The target is a DUF4375 domain-containing protein.

Target sequence: MHYEEFEQLALQLTEKYDRDEPLTDNEKLIISQYIYEDYVPSDGFLLTYLNFNPELLDFLIRTYTVLEDQDNLDLVNSFVKISKKVNREEDYSTILANLSQEDEELLEELDQAFPMGEDIEYTIHLTK

Starting minibinder: PSPLVRAAIAILAQLQERQRQGQPNFSPEEFLSFIRQLGAPEEVEQLVLENPGDEEAMKEVRKQVRQRAERIVREAR

Computed backbone of the complex, before any changes:
């Protein structure tokens, strides 16, 4: 399936999710991949994580596990370690100022690398 | 904090708040204002001026504005 078909499905599912309509686990795999791959290049992992339901990060891990995409899975697992230290109730600038230098450097590296690969596979065949 | 740091904090807050409201895109005029307040390179300003309706160009502008504001905040701590 071409990316455009994946994108149209993912946009429809994201609108359902934003309205609190129920999605299956497989549908959450699809939107987790779409949201992170679409937003991280411009917003970075941290802002994306703060702006969407935190469960989507867990579904993203499952997505790359199912797809056997070890490179992207390693990047996401590294971000998960940073996410566990974040107080989601704080302003973004405060969160940034409180990051350790080690976590800052890691975050910059992750934001620059993700998503890895030119022909990224999508979970679209899992909707049913 | 300096006027530059205050601008960076305010711009990061707007990036976060507009995303929460489902209105993540800024107008070309808003991006130009951010670029000028942050002292971003002229190349970023030219992206906006030459490509105001280009969605990919505006994503790149948003990235550049975010990265510069983040750097300003990190360097000030």
């Amino acid at each position: 399936m071409h990316y455009e078909e994946f994108e149209q499905l993912a946009l429809q599912l994201t609108e359902k999710y934003d309205r609190d309509e129920p999605l299956t686990d497989n549908e959450k795999l699809i939107i987790s991949q779409y949201i992170y791959e679409d937003y991280v290049p411009s917003d970075g992992f941290l802002l994306t994580y703060l702006n969407f339901n935190p469960e989507l990060l867990d579904f993203l891990i499952r997505t790359y596990t199912v797809l056997e995409d070890q490179d992207n899975l390693d990047l996401v697992n590294s971000f998960v370690k940073i996410s566990k230290k974040v107080n989601r109730e704080e302003d973004y600038s405060t969160i940034l100022a409180n990051l350790s230098q080690e976590d800052e450097e890691l975050l910059e590296e992750l934001d620059q690398a993700f998503p890895m690969g030119e022909d990224i596979e999508y979970t679209i065949h899992l909707t049913k | 904090p300096s006027p530059l740091v205050r601008a960076a904090i305010a711009i990061l807050a707007q990036l976060q708040e507009r995303q929460r409201q489902g209105q993540p895109n800024f107008s070309p005029e808003e991006f130009l204002s951010f670029i000028r307040q942050l002292g971003a390179p002229e190349e970023v300003e030219q992206l906006v001026l030459e490509n105001p309706g280009d969605e990919e160009a505006m994503k790149e502008v948003r990235k550049q504005v975010r990265q510069r504001a983040e750097r300003i905040v990190r360097e000030a701590r």

Every structure and outcome here comes from computation, and none from experiment.

The binder's Val73, on helix 4, only grazes the target's Ser93. Is there any binding penalty from glutamate in place of Val73?

Prediction: Yes, a large one, so the starting design remains the parent, the best design so far and the basis of the next mutant. No reliable bound arrangement emerges, perhaps because a charge is poorly tolerated at this partly covered spot.

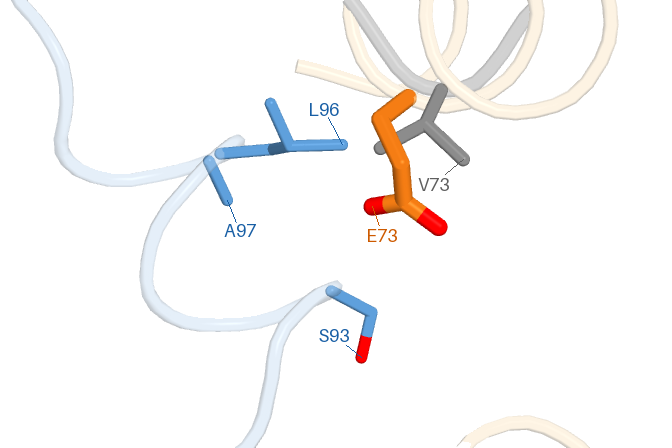
Glutamate (orange, new) in place of binder Val73 (gray, old), with target Ser93, Leu96 and Ala97 in blue. Throughout, dashed lines are the polar contacts of just the one model drawn; the text goes by what most predictions agree on, which may be fewer bonds.

On helix 1, the binder's Gln16 rests against target Leu47 and hydrogen-bonds to the backbone of target Tyr92. Is binding worse or better with glutamate in place of Gln16?

Prediction: Worse, and the parent stays. Glutamate keeps the Leu47 contact but loses the hydrogen bond, plausibly because it lacks glutamine's donor group. New contacts from binder Gln19 and Arg62 do not make up the difference.

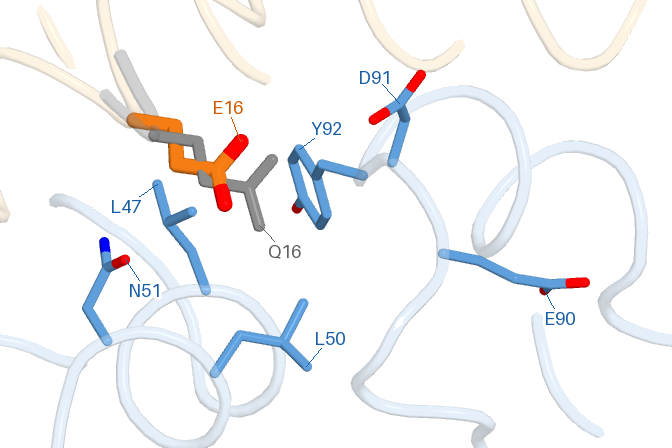
Glutamate in place of binder Gln16, with target Leu47, Leu50, Asn51 and Tyr92.

The binder's Glu70, on helix 4, hydrogen-bonds to target Tyr92 and lies against both that ring and target Leu96. True or false: a mutant with tyrosine in place of Glu70 would outperform the parent.

Prediction: False, it would fall far short, and it is dropped. The binder can no longer be placed on the target with confidence. A bulky ring probably cannot reproduce glutamate's fit.

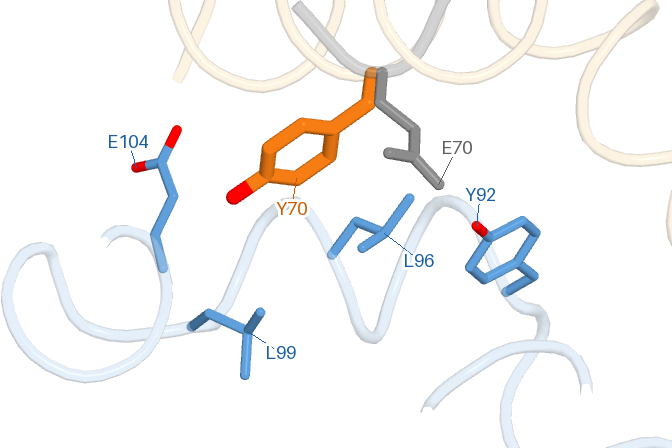
Tyrosine in place of binder Glu70, with target Tyr92, Leu96, Leu99 and Glu104.

Does arginine in place of Glu70, that same binder partner of target Tyr92 and Leu96, carry a penalty?

Prediction: Yes, a heavy one, again with no dependable complex, so Glu70 stays. With both an aromatic and a positive replacement faring badly, the site appears to favor a compact hydrogen-bond acceptor.

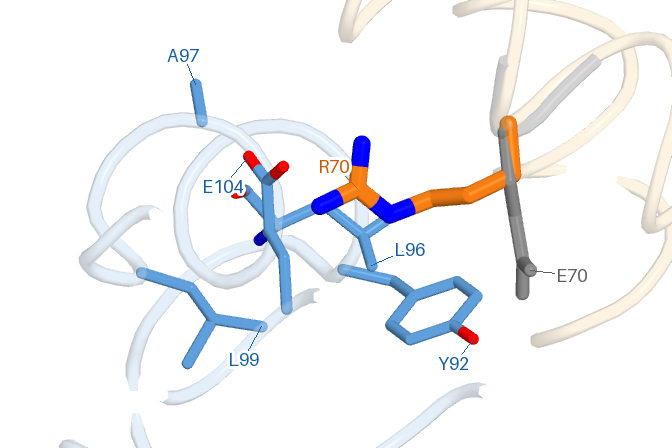
Arginine in place of binder Glu70, overlaid on the parent's pose, with target Tyr92, Leu96 and Glu104.

Also on helix 4, the binder's Arg62 forms a salt bridge with target Asp43. Does binding weaken or strengthen with tyrosine in place of Arg62?

Prediction: It weakens, and arginine is retained. Tyrosine contacts target Ser42 and Asp43 and hydrogen-bonds to the latter, while binder Arg77 gains hydrogen bonds to the target backbone. However, a neutral ring cannot pair charges with Asp43, and the salt bridges from binder Lys59 and Arg74 to target Asp38 and Glu108 also disappear. Those losses likely outweigh the gains.

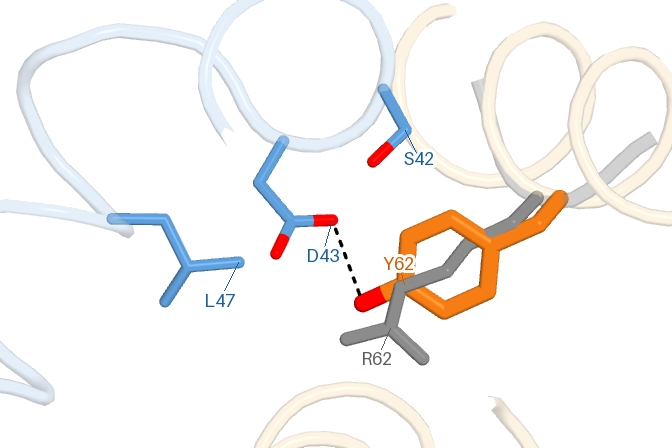
Tyrosine in place of binder Arg62, with target Ser42, Asp43 and Leu47.

The binder's Gln19, on helix 1, leans on target Tyr39 and Asn51. True or false: glycine in place of Gln19 would beat the parent.

Prediction: True, and this mutant becomes the parent. Glycine keeps only a faint touch on Asn51, so the contacts do not explain the gain. Removing the side chain may let the helix settle more comfortably.

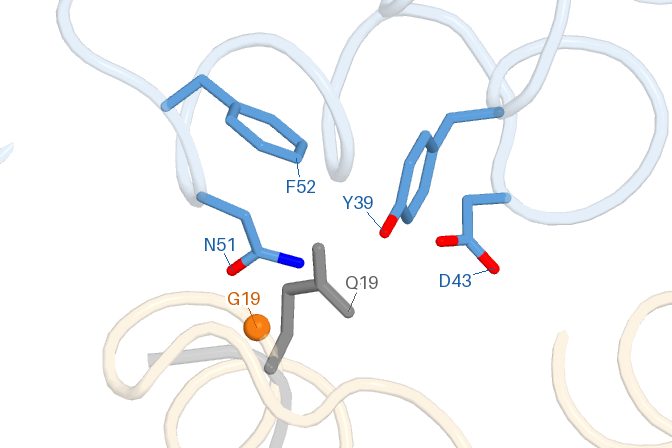
Glycine in place of binder Gln19, with target Tyr39, Asp43, Asn51 and Phe52.

Near the end of helix 4, the binder's Arg74 lies along target Glu104 and forms a salt bridge with target Glu108. Is there a cost to alanine in place of Arg74?

Prediction: Yes, so Arg74 stays. Alanine hardly reaches Glu104 and cannot form the bridge. A long, positive side chain seems better suited to this acidic patch.

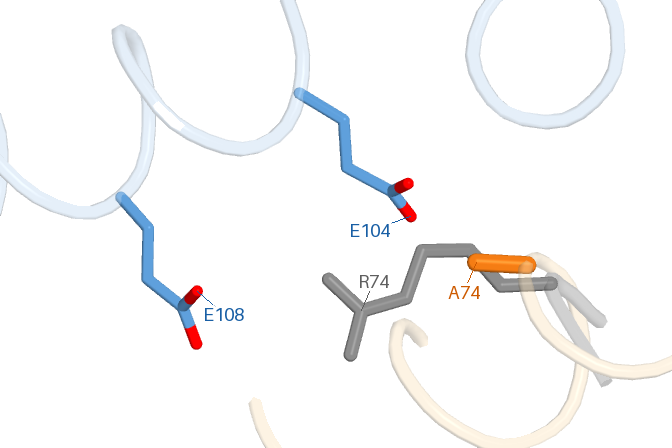
Alanine in place of binder Arg74, with target Glu104 and Glu108.

The binder's Gly39 sits in a loop, without lasting contact with the target. Is binding worse or better with glutamate in place of Gly39?

Prediction: Neither; it is about the same, and the parent is kept. Glutamate finds no partner either. The bridge from binder Arg74 to target Glu108 vanishes, which suggests that this particular pairing is dispensable.

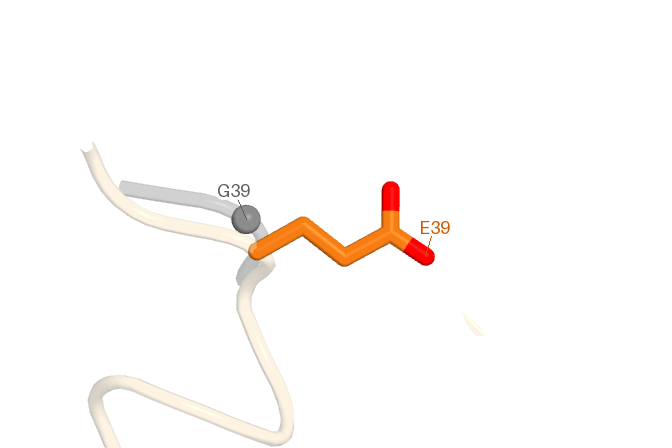
Glutamate in place of binder Gly39, with no target residue near enough to draw.

From helix 4, the binder's Arg66 hydrogen-bonds to the backbone of target Ser42 and Asp43 and presses against Asp43. True or false: valine in place of Arg66 would improve on the parent.

Prediction: True, and Val66 joins Gly19 in the new parent. Valine gives up the hydrogen bonds but still meets Asp43. Elsewhere, binder Arg20 gains a hydrogen bond to the backbone of target Arg88, and binder Glu70 and Val73 nestle against target Tyr92 and Ser93, respectively. A compact nonpolar residue may allow closer seating across the interface.

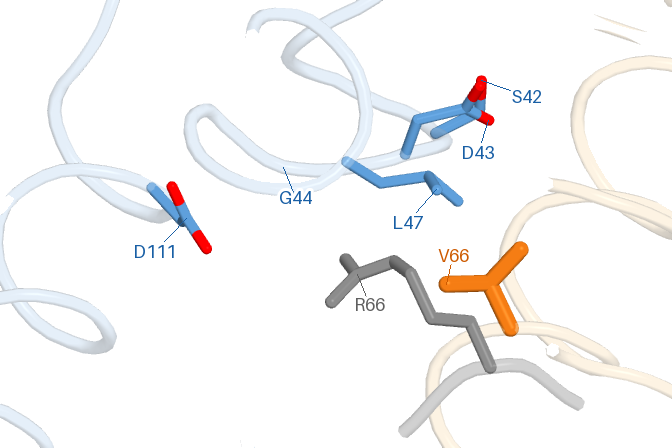
Valine in place of binder Arg66, with target Ser42, Asp43, Gly44 and Leu47.

Pro1 opens the binder chain and has no steady hold on the target. Any penalty from methionine in place of Pro1?

Prediction: None to speak of, and no bonus either, so proline remains. Methionine likewise makes no lasting contact, the likely reason for the tie. The bridge between binder Arg74 and target Glu108 again drops out at no evident cost.

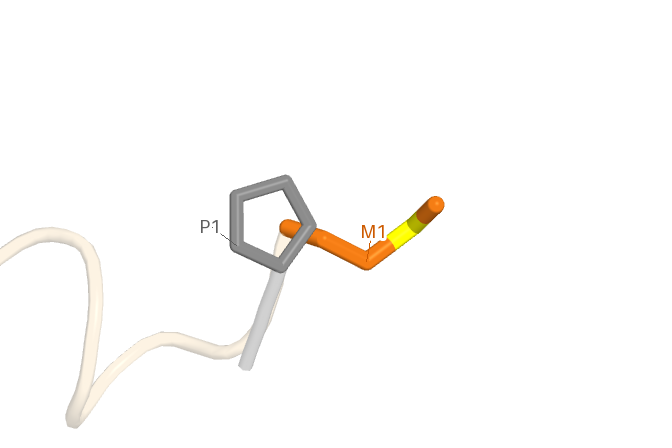
Methionine in place of binder Pro1, with no target residue within drawing range.

In the current parent, Leu12 on helix 1 fits against target Tyr92 and Ser93. Does binding fall or rise with glycine in place of Leu12?

Prediction: It falls sharply, and leucine stays. Only a glancing contact with Tyr92 survives. The mutant probably suffers from losing nonpolar cover over that ring, and glycine may also loosen the helix.

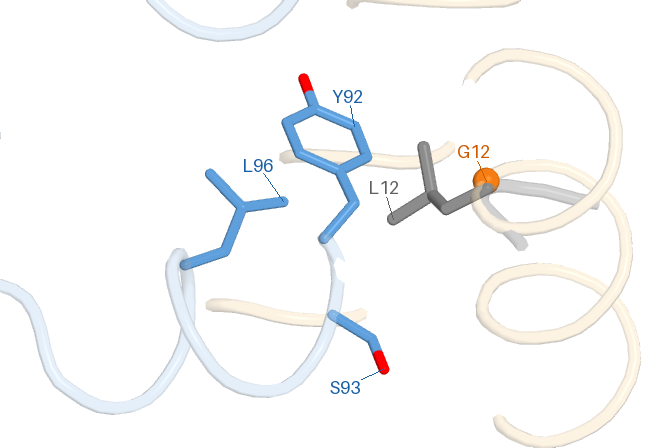
Glycine in place of binder Leu12, with target Tyr92, Ser93 and Leu96.

The binder's Gln64 lies on helix 4 but does not consistently touch the target. True or false: glutamate in place of Gln64 would outperform the parent.

Prediction: False, the two would roughly tie, and the parent stands. Glutamate also stays clear of the target, so its charge presumably matters little. Once more, binder Arg74 lets go of target Glu108.

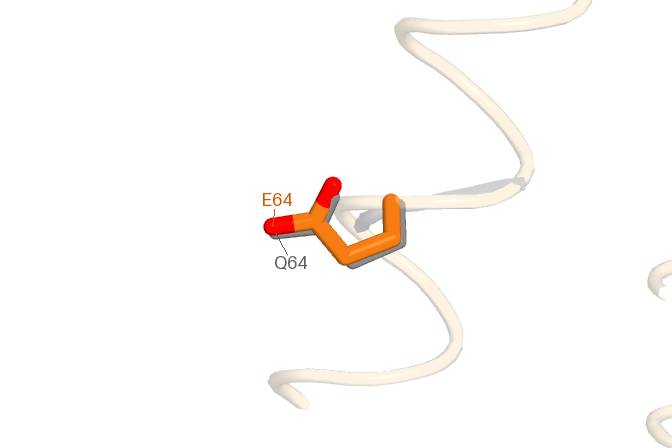
Glutamate in place of binder Gln64, with no target residue close enough to show.

On helix 1, the binder's Leu15 sits against target Leu47. Does alanine in place of Leu15 bring a penalty?

Prediction: Yes, a severe one, and the mutant is set aside. Alanine merely brushes target Leu47 and Asn51, while binder Leu12 loses its contact with target Ser93 and binder Val66 its contact with target Asp43. Leucine's bulk seems to support the neighboring contacts as well as its own.

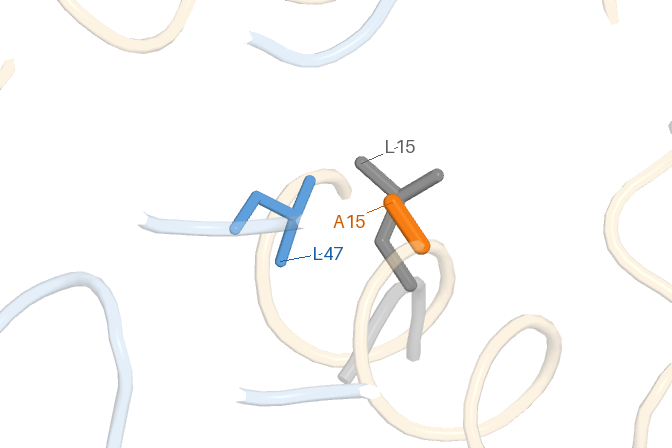
Alanine in place of binder Leu15, with target Leu47.

At that same contact with target Leu47, is binding worse or better with methionine in place of the binder's Leu15?

Prediction: Neither; it is essentially unchanged, so leucine is kept. Methionine preserves the packing against Leu47, although binder Leu12 slips off target Ser93. Taken with alanine, this suggests that the position needs a sizeable nonpolar side chain, with some freedom of shape.

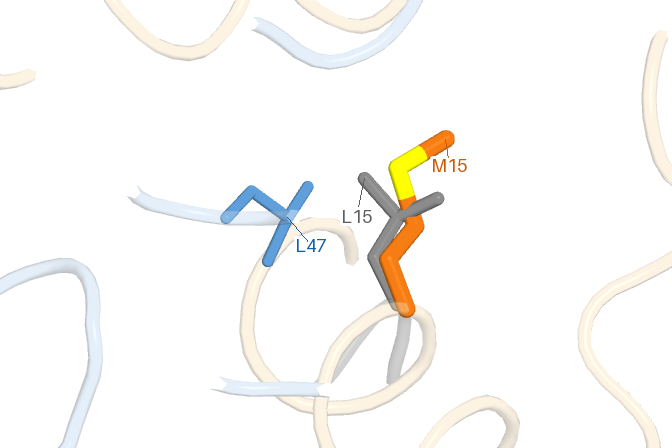
Methionine in place of binder Leu15, with target Leu47.

The parent's Val66, on helix 4, rests on target Asp43. True or false: asparagine in place of Val66 would bind the target better.

Prediction: False, it would bind far worse, and valine stays. Asparagine trades the packing for a hydrogen bond to the Asp43 backbone. Arginine and asparagine both bond to the backbone here and both trail valine, so nonpolar fit appears to count for more.

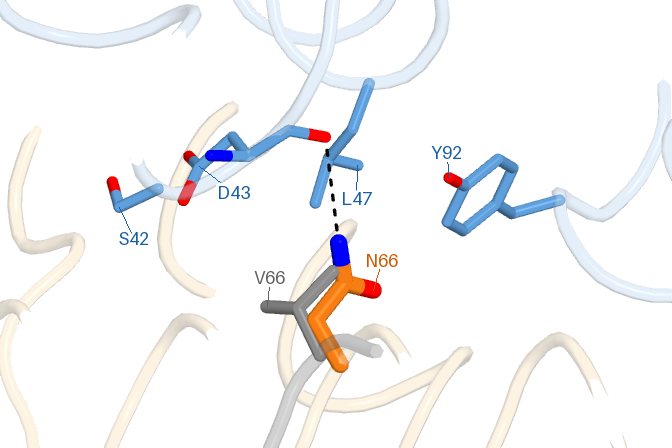
Asparagine in place of binder Val66, with target Ser42, Asp43, Leu47 and Tyr92.

The binder's Gln16, on helix 1, now hydrogen-bonds to the backbone of target Glu90 and Tyr92 and lies against Tyr92. Any binding penalty from leucine in place of Gln16?

Prediction: None; it is a bonus, and the substitution is kept. Leucine tucks against target Leu47, Leu50 and Asn51. Binder Arg20 gains a hydrogen bond to the backbone of that Leu50 and a contact with Asn51, though it nears the like charge of target Arg88. Binder Leu12 and Glu70 lose packing against target Ser93 and Tyr92, respectively. Covering the target's leucines probably repays those losses, and such a nonpolar patch would also suit glutamate poorly.

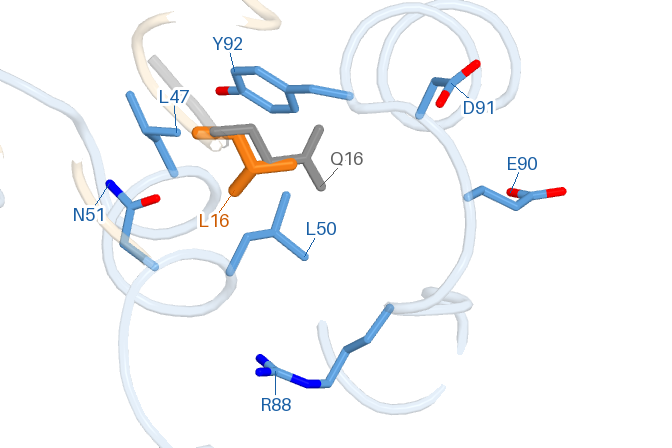
Leucine in place of binder Gln16, with target Leu47, Leu50, Asn51, Arg88 and Tyr92.

The best design overall carries leucine in place of Gln16, glycine in place of Gln19 and valine in place of Arg66. It is predicted to bind far better than the starting design, with a confidently modelled interface.

Final sequence: PSPLVRAAIAILAQLLERGRQGQPNFSPEEFLSFIRQLGAPEEVEQLVLENPGDEEAMKEVRKQVVQRAERIVREAR

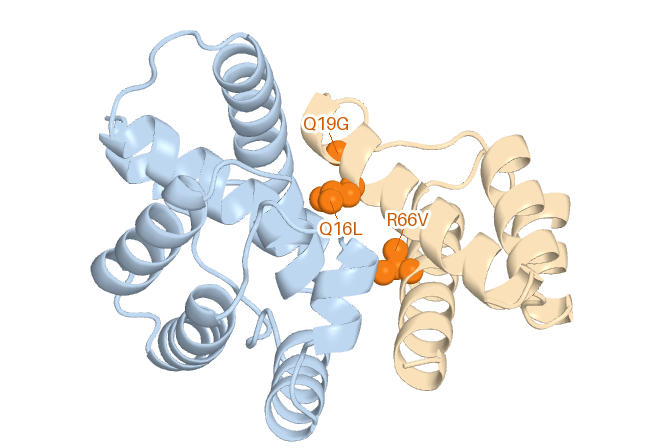
The final complex, with the target pale blue, the binder pale orange and the substituted side chains as orange spheres.

What, then, does this target want from a binder? On helix 1, the predictions favor substantial nonpolar side chains: leucine at 12 against target Tyr92, leucine or methionine at 15 against target Leu47, and leucine at 16 against target Leu47 and Leu50. At binder position 19, they prefer glycine to glutamine.

On helix 4, they favor a compact valine at 66, over target Asp43 and Leu47, flanked by charged residues: arginine at 62 to pair with target Asp43, glutamate at 70 to hydrogen-bond with target Tyr92, and arginine at 74 beside target Glu104.

The predictions argue against trimming binder positions 12, 15 or 74, and against glutamate at 16 or 73, tyrosine at 62, asparagine or arginine at 66, and tyrosine or arginine at 70. The substitutions tried away from the interface, at binder positions 1, 39 and 64, offer no expected gain.